Designing a nanobody against a bacterial YlxR family protein

The target is a bacterial protein of the YlxR family, and the sequence used here may be a single domain of it.

Target sequence: MEKTTPLRTCIACRRKENRTTLLRIARDTDGRLGLWKGSGRSAYCHPTAACFEAALGKGRLERALRGPVTPPEREALKTEIVCQLR

The site is largely hydrophobic and draws on helices, strands and loops. The binder is a 122-residue nanobody (VHH), numbered sequentially along its chain rather than by an antibody scheme.

Starting nanobody: QVQLVESGGGSAQPGGSLRLSCAVSGSTWIILFMGWFRQAPGKQRELVARIIIIINLANYADSVKGRFTISRDNGWNTVYLQSNSLKPEDSAVYYCNVDMSPNFYGPRYDYWGQGTQVTVSS

The predicted pose of the binder on its target:
Amino acid sequence: MEKTTPLRTCIACRRKENRTTLLRIARDTDGRLGLWKGSGRSAYCHPTAACFEAALGKGRLERALRGPVTPPEREALKTEIVCQLR
Amino acid sequence: QVQLVESGGGSAQPGGSLRLSCAVSGSTWIILFMGWFRQAPGKQRELVARIIIIINLANYADSVKGRFTISRDNGWNTVYLQSNSLKPEDSAVYYCNVDMSPNFYGPRYDYWGQGTQVTVSS
């Protein structure tokens, strides 16, 4: 039987998981870093404190998104997660 | 089956301390929030403290800032509330609350403890 859901690698721990279980981080069409909004290159990580903290470490998001990621952008991503969860 | 086991309530004098704990078991779902609410007689239930697990961020009600500290163990299965400098107005039933989901984007489900009484005498 064919798989119905593709696997993706967590940028923090490097394990492969079902895509639907991972946070999906991307830049929108305006270049803003955040949760994926329908298009754009994505970085994936487990929705755990350990993996998310490691994913925000230097180099991880930059490699996955192929561009610089600034400290204010990392803080804005945290703010978006708060808003998504309330 | 999800179970929340609360402990640590009881009586204290003003200026005293209590440490509440809540252990969560019975689920492999993602825990999004862990925290504490309280309800005094004749009042609505109010948030006391909550940890947003993914970003490890604690939020507190203004009435407890600087006096109460929320924390958790490494497994994220147990949450604690260290309640210092207790006042009579802190007297209430304290409820552990856990919000979890099968995945970050899916539906969220609340679970509540049975409550533990905290009484601060005057």
């Amino acid at each position: 039987m064919e798989k119905t859901t593709p696997l993706r690698t967590c940028i923090a721990c490097r394990r492969k998981e079902n895509r639907t279980t991972l946070l999906r981080i991307a830049r929108d069409t305006d270049g803003r870093l955040g949760l994926w909004k329908g298009s754009g290159r994505s970085a994936y990580c487990h929705p755990t404190a350990a993996c998310f903290e490691a994913a925000l470490g230097k180099g991880r998001l930059e490699r996955a998104l192929r561009g610089p990621v600034t400290p204010p952008e990392r803080e804005a991503l945290k703010t978006e997660i708060v808003c998504q969860l309330r | 089956q999800v179970q929340l086991v609360e402990s640590g309530g009881g009586s204290a004098q003003p200026g005293g301390s209590l440490r509440l704990s809540c252990a969560v078991s019975g689920s492999t779902w993602i825990i999004l929030f862990m925290g504490w609410f309280r309800q005094a007689p004749g009042k609505q239930r109010e948030l006391v403290a909550r940890i947003i697990i993914i970003i490890n961020l604690a939020n507190y009600a203004d009435s407890v800032k600087g006096r109460f500290t929320i924390s958790r163990d490494n497994g994220w299965n147990t949450v604690y509330l260290q309640s210092n400098s207790l006042k009579p107005e802190d007297s209430a039933v304290y409820y552990c609350n856990v919000d979890m989901s099968p995945n970050f984007y899916g539906p969220r489900y609340d679970y509540w403890g049975q409550g533990t009484q905290v009484t601060v005498s005057s």

On the target, L23 and L35 lie in strands, P47 in a loop, and F52, K78, I81, V82, Q84 and L85 in helices. At the start, the binder's CDR1 rests on target P47 and L85, and CDR2 covers target P47, F52, K78, I81 and V82. CDR3 packs against target L23, L35, I81, Q84 and L85 and hydrogen bonds to the target backbone.

All structures and binding outcomes here are predictions, with no measurements behind them. Mutations are always in the binder, and each design is built on and compared with the best so far, called the reference.

Design 1. Introduced into the binder, I55V and D99L improve predicted affinity. In CDR2, the smaller valine keeps isoleucine's packing on target F52, K78 and I81. In CDR3, an aspartate with no stable contact becomes a leucine that grazes target L85, plausibly a better neighbor for that nonpolar side chain. Binder N103 also settles against target T21, while binder R108 loses its hydrogen bond to the target L85 backbone. Neither mutation can be credited alone, and both carry forward.

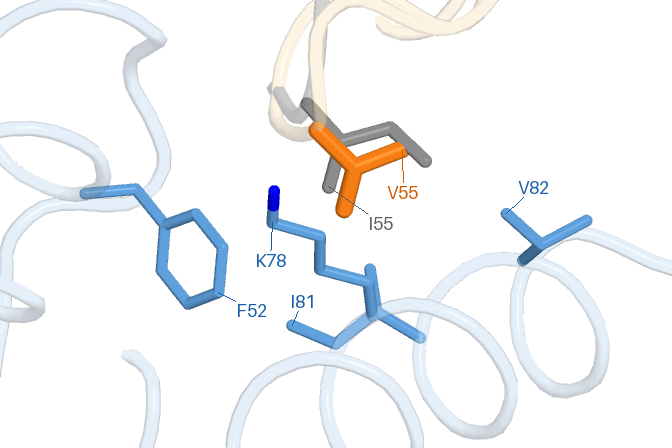
I55V beside target F52, K78, I81 and V82, with the old side chain gray, the new one orange and target residues blue. Dashes in these pictures mark polar contacts in a single prediction; the text counts only contacts that most of the models share.

Design 2. With I30V, I53W and N103H in place, the target is predicted to be engaged about as well as by the reference. Binder residue 30, in CDR1, still lies against target P47, and residue 103 against target T21. Even as tryptophan, CDR2 residue 53 only brushes target A49, so the extra bulk finds nothing new to hold. The reference stays.

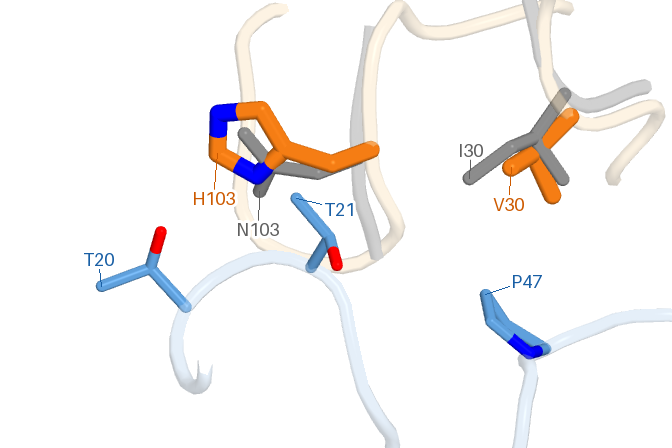
N103H and I30V with target T20, T21 and P47.

Design 3. In the predictions, I30L, I53V and R108K appear to boost binding greatly. Leucine keeps the contact with target P47, valine still skims target A49, and lysine in CDR3 grazes target L85 but no longer Q84. Binder Y105 gains a hydrogen bond to the target L22 backbone. Leucine branches farther from the backbone than isoleucine and may fit the proline ring better, though these modest changes hardly explain so large a gain. All three mutations enter the reference.

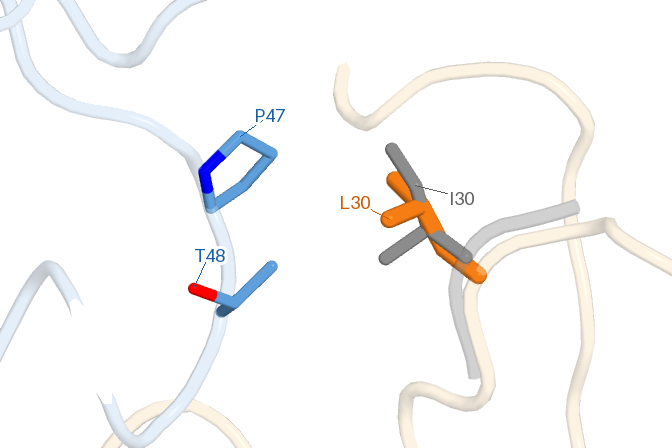
I30L with target P47 and T48.

Design 4. The predicted effect of L30E, F33L and F104L on binding is strongly negative. Glutamate only skims target P47 and T48, and CDR1 residue 33 loosens its contact with target L85. Binder F104 spans target L23, L35, P47, I81, Q84 and L85, whereas leucine keeps just L23 and P47 and adds a main-chain hydrogen bond with target T20. Both the lost reach and a charge beside a nonpolar ring could contribute. Nothing is kept.

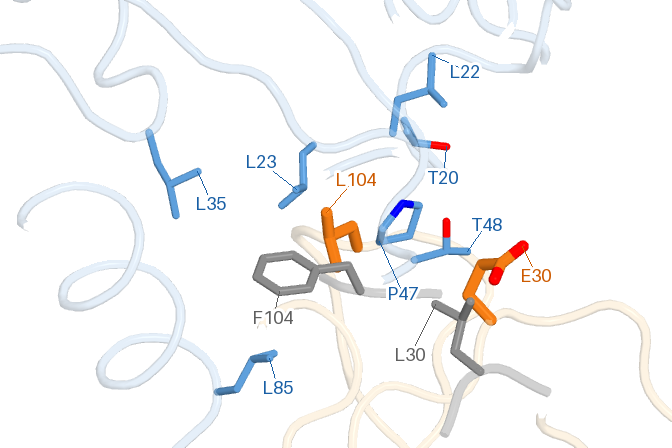
F104L and L30E with target T20, L23, L35, P47, T48 and L85.

Design 5. The L30P, F33I and F104L mutations severely compromise predicted affinity. Proline preserves the packing on target P47, but isoleucine hardly reaches target L85. Binder L104 again bonds to the target T20 backbone, lying against target L22, L23 and P47 and giving up L35, I81, Q84 and L85. New packing of binder I54 on target L23 does not compensate. F104L, shared with the previous design, is the natural suspect, and the reference holds.

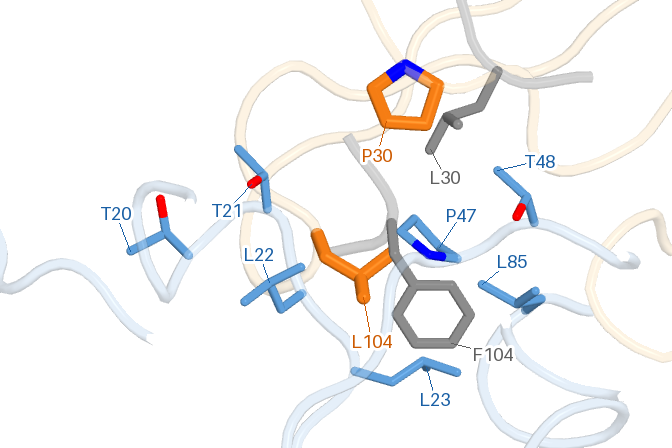
F104L and L30P with target T20, L22, L23, P47 and L85.

Design 6. Versus the reference, the design with L32F, V53A and Y105L is predicted to bind far worse. CDR1 residue 32 still packs against target L85, and residue 53 still brushes target A49. The conspicuous change is in CDR3, where tyrosine's hydrogen bonds to the backbone of target L22 and R24 give way to a faint touch on target T20. Binder F104 also loses target I81, Q84 and L85, which suggests that the tyrosine helps position its neighbor. These mutations are dropped.

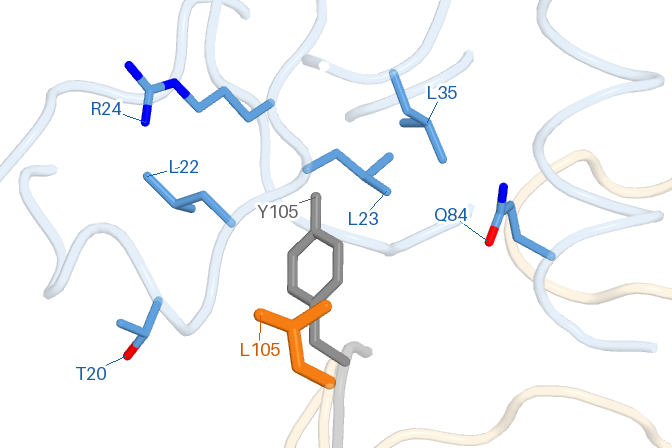
Y105L with target T20, L22, L23, R24, L35 and Q84.

Design 7. Introduced together, I54V, N103H and F104S give a much lower predicted affinity. In the reference, binder I54 covers target P47 and F52, binder N103 has no lasting contact, and binder F104 fills the patch around target L23, L35 and L85. The mutant cannot be placed reliably on the target, so its contacts are unknown. A small polar serine is probably a poor substitute for the ring. The reference is unchanged.

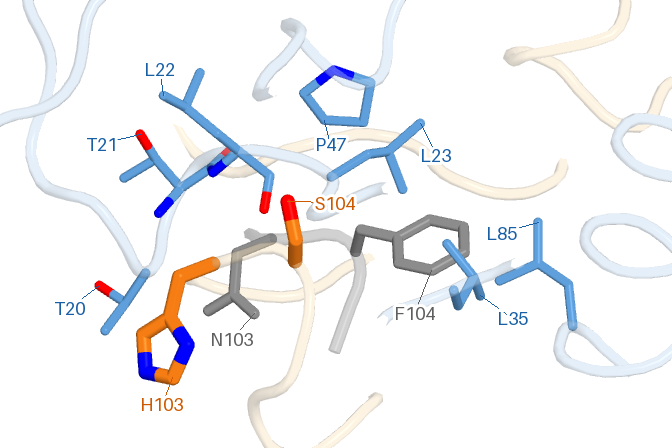
F104S and N103H with target T20, T21, L23, L35, P47 and L85.

Design 8. With L30W, L32W and V53M in place, modelled binding is weaker than for the reference. Binder W30 adds target T48 to P47, binder W32 adds target P47 to L85, and methionine only grazes target A49. Binder I54 gains target L23, and binder N103 packs and hydrogen bonds with target T20. However, binder F104 loses target P47 and I81, and binder Y105 loses its bond to target L22. The bulky rings may gain surface at the expense of CDR3's fit, and the design is set aside.

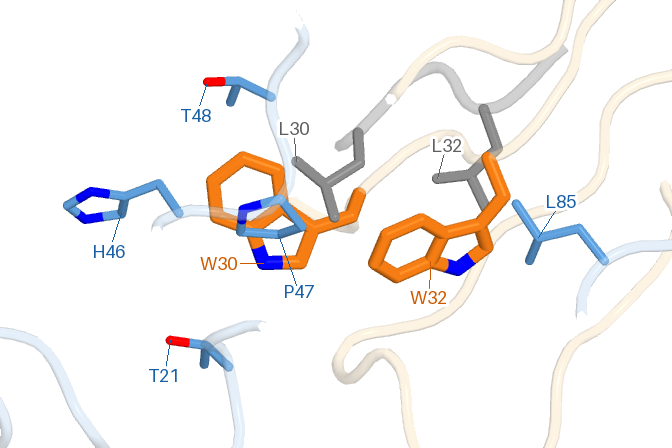
L30W and L32W with target T21, H46, P47, T48 and L85.

Design 9. By computation, L30T, F33L and K108R appear to compromise binding. The smaller, more polar threonine scarcely reaches target P47, while leucine at 33 maintains the packing on target L85. Arginine trades lysine's light touch on target L85 for a hydrogen bond to the target Q84 backbone, and binder F104 slips off target I81 and Q84. The lost packing seems to outweigh the new bond. Nothing carries forward.

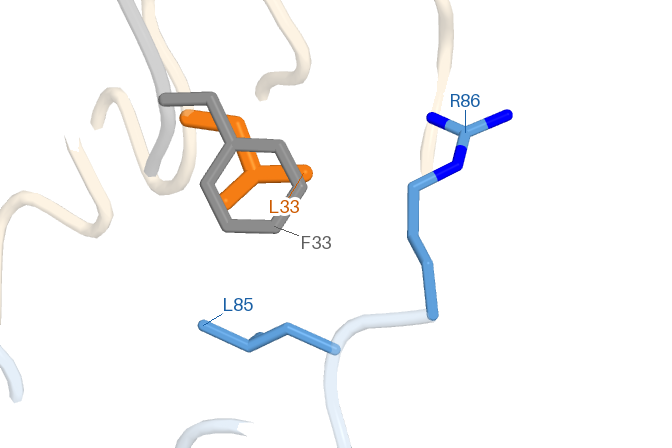
F33L with target L85 and R86.

Design 10. The computed effect of F104V and K108W on binding is strongly negative. The mutations replace the broadly packed phenylalanine and a lysine that only brushes target L85. No trustworthy bound arrangement emerges, so there are no new contacts to inspect. Valine is probably too short to bridge the target's strands and helix, although the large tryptophan could also interfere. The reference stands.

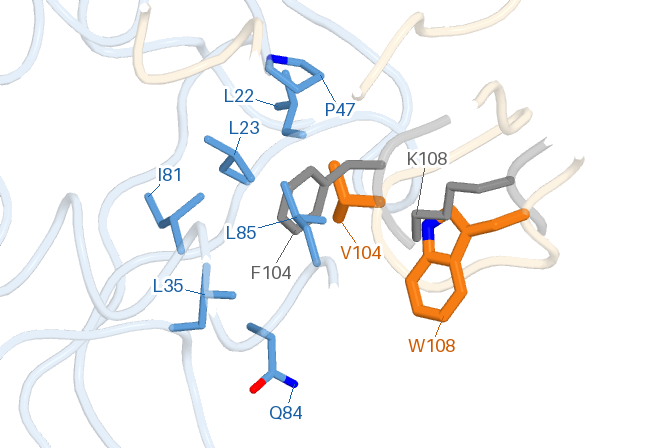
F104V and K108W with target L23, L35, P47, I81, Q84 and L85.

Design 11. The V53A, F104M and Y105W mutations reduce predicted affinity. Methionine retains target L23, P47 and L85 but misses L35, I81 and Q84. Tryptophan lies against target L23 without tyrosine's backbone hydrogen bonds, and residue 53 remains marginal at target A49. Binder I54 and K108 both gain packing on target L85. The loss is milder than in the earlier designs mutated at 104, perhaps because a long, flexible hydrophobe partly imitates the ring, but the design is not kept.

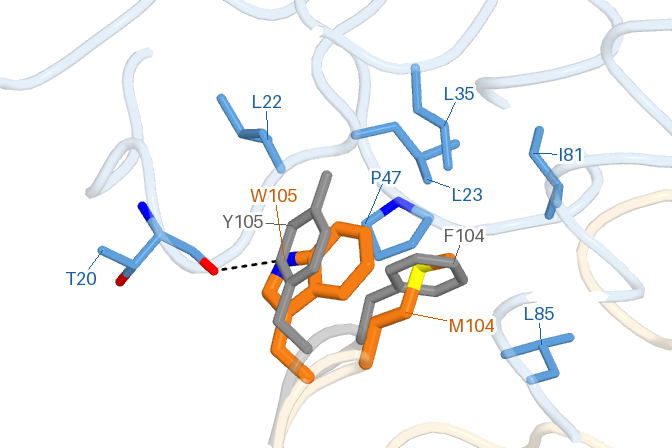
F104M and Y105W with target L22, L23, L35, P47, I81 and L85.

Design 12. Versus the reference, the design with F33A, N56K and L57H is predicted to bind better. Two CDR2 positions that lacked stable contacts join the interface: lysine lies on target A49 and forms a salt bridge with target E53, and histidine packs against target V82. Lysine suits this spot because it pairs a nonpolar stem with a charged tip. Alanine at 33 gives up target L85, but binder I52 now packs on that leucine and binder R50 hydrogen bonds to its backbone, possibly using the vacated space. Binder Y105 gains target L23, while binder F104 loses target Q84. The contributions cannot be separated, and all three mutations join the reference.

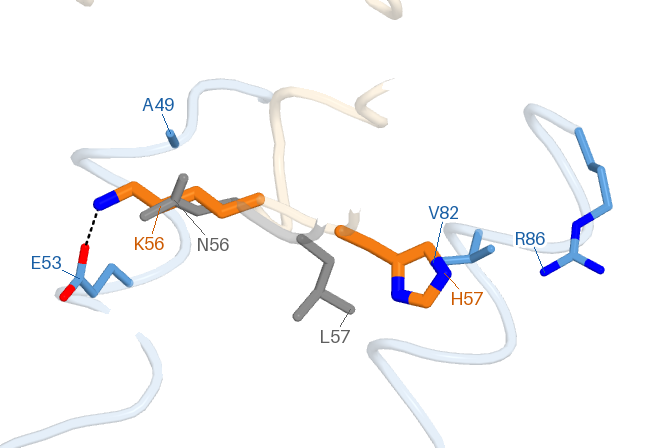
N56K and L57H with target A49, E53, V82 and R86.

Design 13. Introduced into the binder, T28N, I52V and H57Y leave predicted affinity about the same. CDR1 residue 28 has no lasting contact in either form. Valine still covers target V82 and L85, and tyrosine takes histidine's place on target V82. Binder R50 comes close to the like-charged target R86, with no evident net cost. The reference stays.

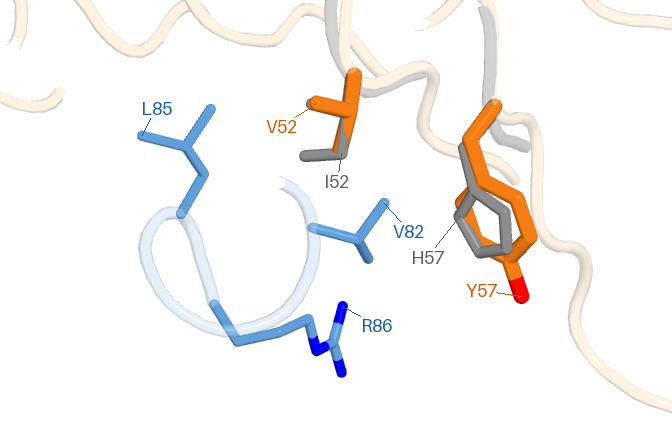
I52V and H57Y with target V82, L85 and R86.

Design 14. With L30T, V53I and A58P in place, the target is expected to be held less well than by the reference. Threonine again weakens the contact with target P47, residue 53 still skims target A49, and CDR2 residue 58 has no stable contact before or after. Looser packing at 30 is a likely cause, though proline could also strain CDR2. None of these is retained.

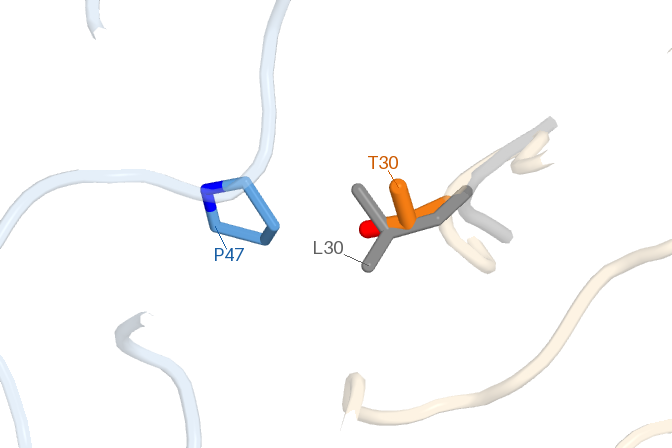
L30T with target P47.

Design 15. In the model, L30V, R50N and F104A appear to compromise binding severely. Valine keeps target P47, but asparagine loses arginine's hydrogen bond to the target L85 backbone. Alanine gives up target L35 and L85, lying on target L22 and L23 with a main-chain bond to T20, while binder N103 moves onto target T20 and T21. As with F104L, CDR3 seems to shift away from target L85 once the ring is gone. The reference holds.

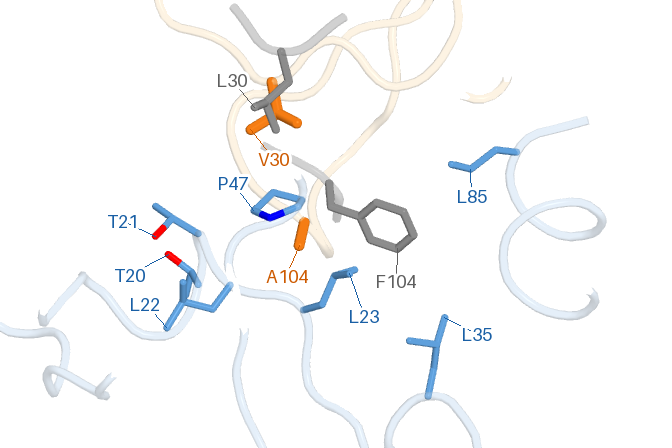
F104A and L30V with target T20, L22, L23, L35, P47 and L85.

Design 16. The predicted effect of M34E and I52V on binding is roughly neutral. CDR1 residue 34 makes no lasting target contact as either methionine or glutamate, which may be why the charge is tolerated. Valine again preserves the packing on target V82 and L85, and binder L99 closes in on target L85 without a clear benefit. Neither mutation is adopted.

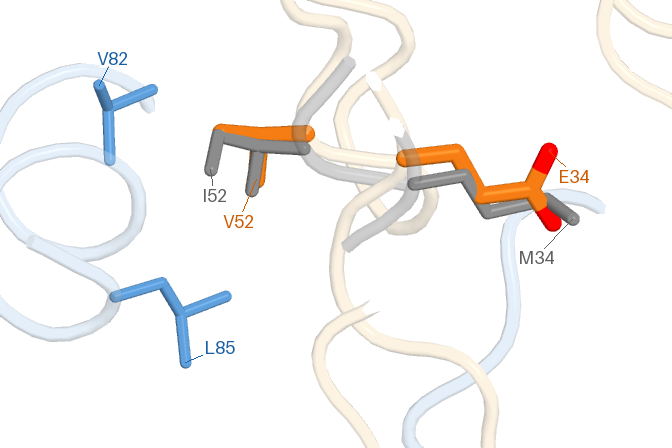
I52V and M34E with target V82 and L85.

Design 17. The I52V, S101A and Y109K mutations leave computed affinity essentially intact. Binder residue 52 keeps target V82 and L85, so isoleucine's extra methyl group looks dispensable. CDR3 residues 101 and 109 form no stable target contacts before or after. The reference is unchanged.

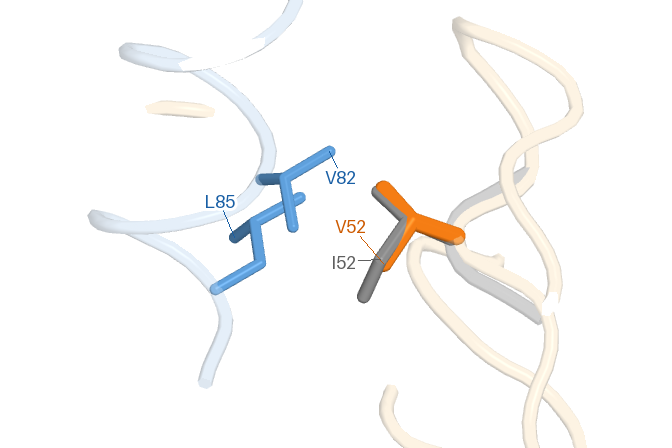
I52V with target V82 and L85.

Design 18. Versus the reference, the design with W29L, L30I and H57Y is predicted to bind worse. CDR1 residue 29 has no lasting contact either way, residue 30 stays on target P47, and residue 57 stays on target V82, so the contacts do not explain the loss. Since H57Y is tolerated in design 13, suspicion falls on side-chain shape at 30 or a role for binder W29 in supporting its loop. The mutations are dropped.

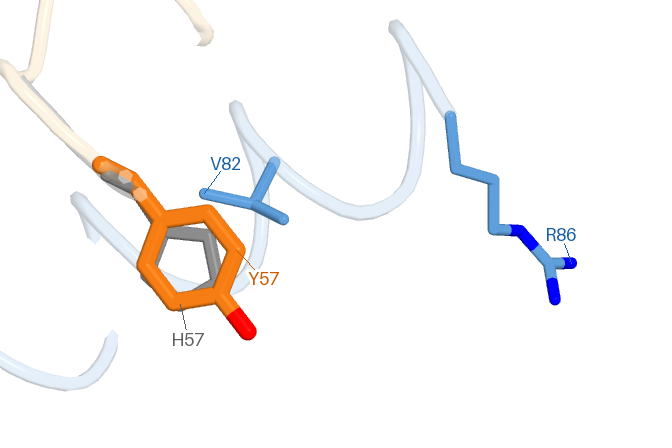
H57Y with target V82 and R86.

The best overall is design 12, which is predicted to bind far better than the starting nanobody. It carries I30L, F33A, I53V, I55V, N56K, L57H, D99L and R108K.

Final nanobody: QVQLVESGGGSAQPGGSLRLSCAVSGSTWLILAMGWFRQAPGKQRELVARIIVIVKHANYADSVKGRFTISRDNGWNTVYLQSNSLKPEDSAVYYCNVLMSPNFYGPKYDYWGQGTQVTVSS

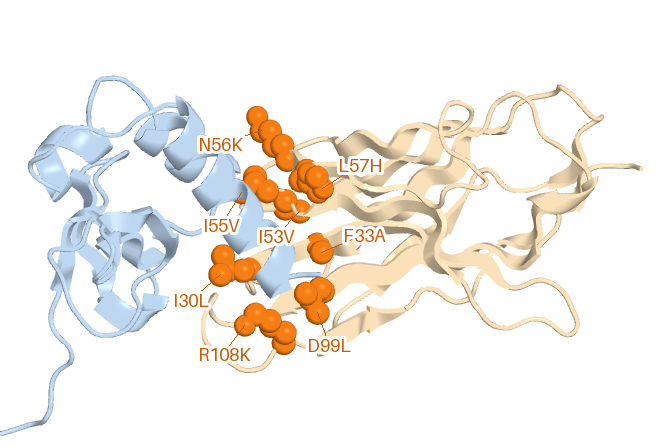
The whole final complex, with the target pale blue, the binder pale orange and side chains that differ from the start as orange spheres.

Because the mutations come in groups, preferences at single positions are inferences. The predictions most consistently favor an aromatic pair in the binder's CDR3: phenylalanine at 104 to span target L23, L35 and L85, and tyrosine at 105 to pack on target L23 and hydrogen bond to the target R24 backbone. In CDR1 they favor medium-sized hydrophobes, with leucine at 30 on target P47 and leucine at 32 on target L85, which binder K108 also contacts.

In CDR2, the favored design places aliphatic side chains at 52, 54 and 55 across target P47, F52, K78, I81, V82 and L85. Around them sit arginine at 50 for the target L85 backbone, lysine at 56 for target E53, and a ring at 57 for target V82. Binder position 52 accepts isoleucine or valine, 53 stays peripheral, and 33 can be small when its neighbors cover target L85.

The predictions argue against replacing binder F104 with a smaller or non-aromatic residue, removing the hydrogen bonding of binder Y105, putting polar or charged residues at 30, and crowding 30 and 32 with tryptophans.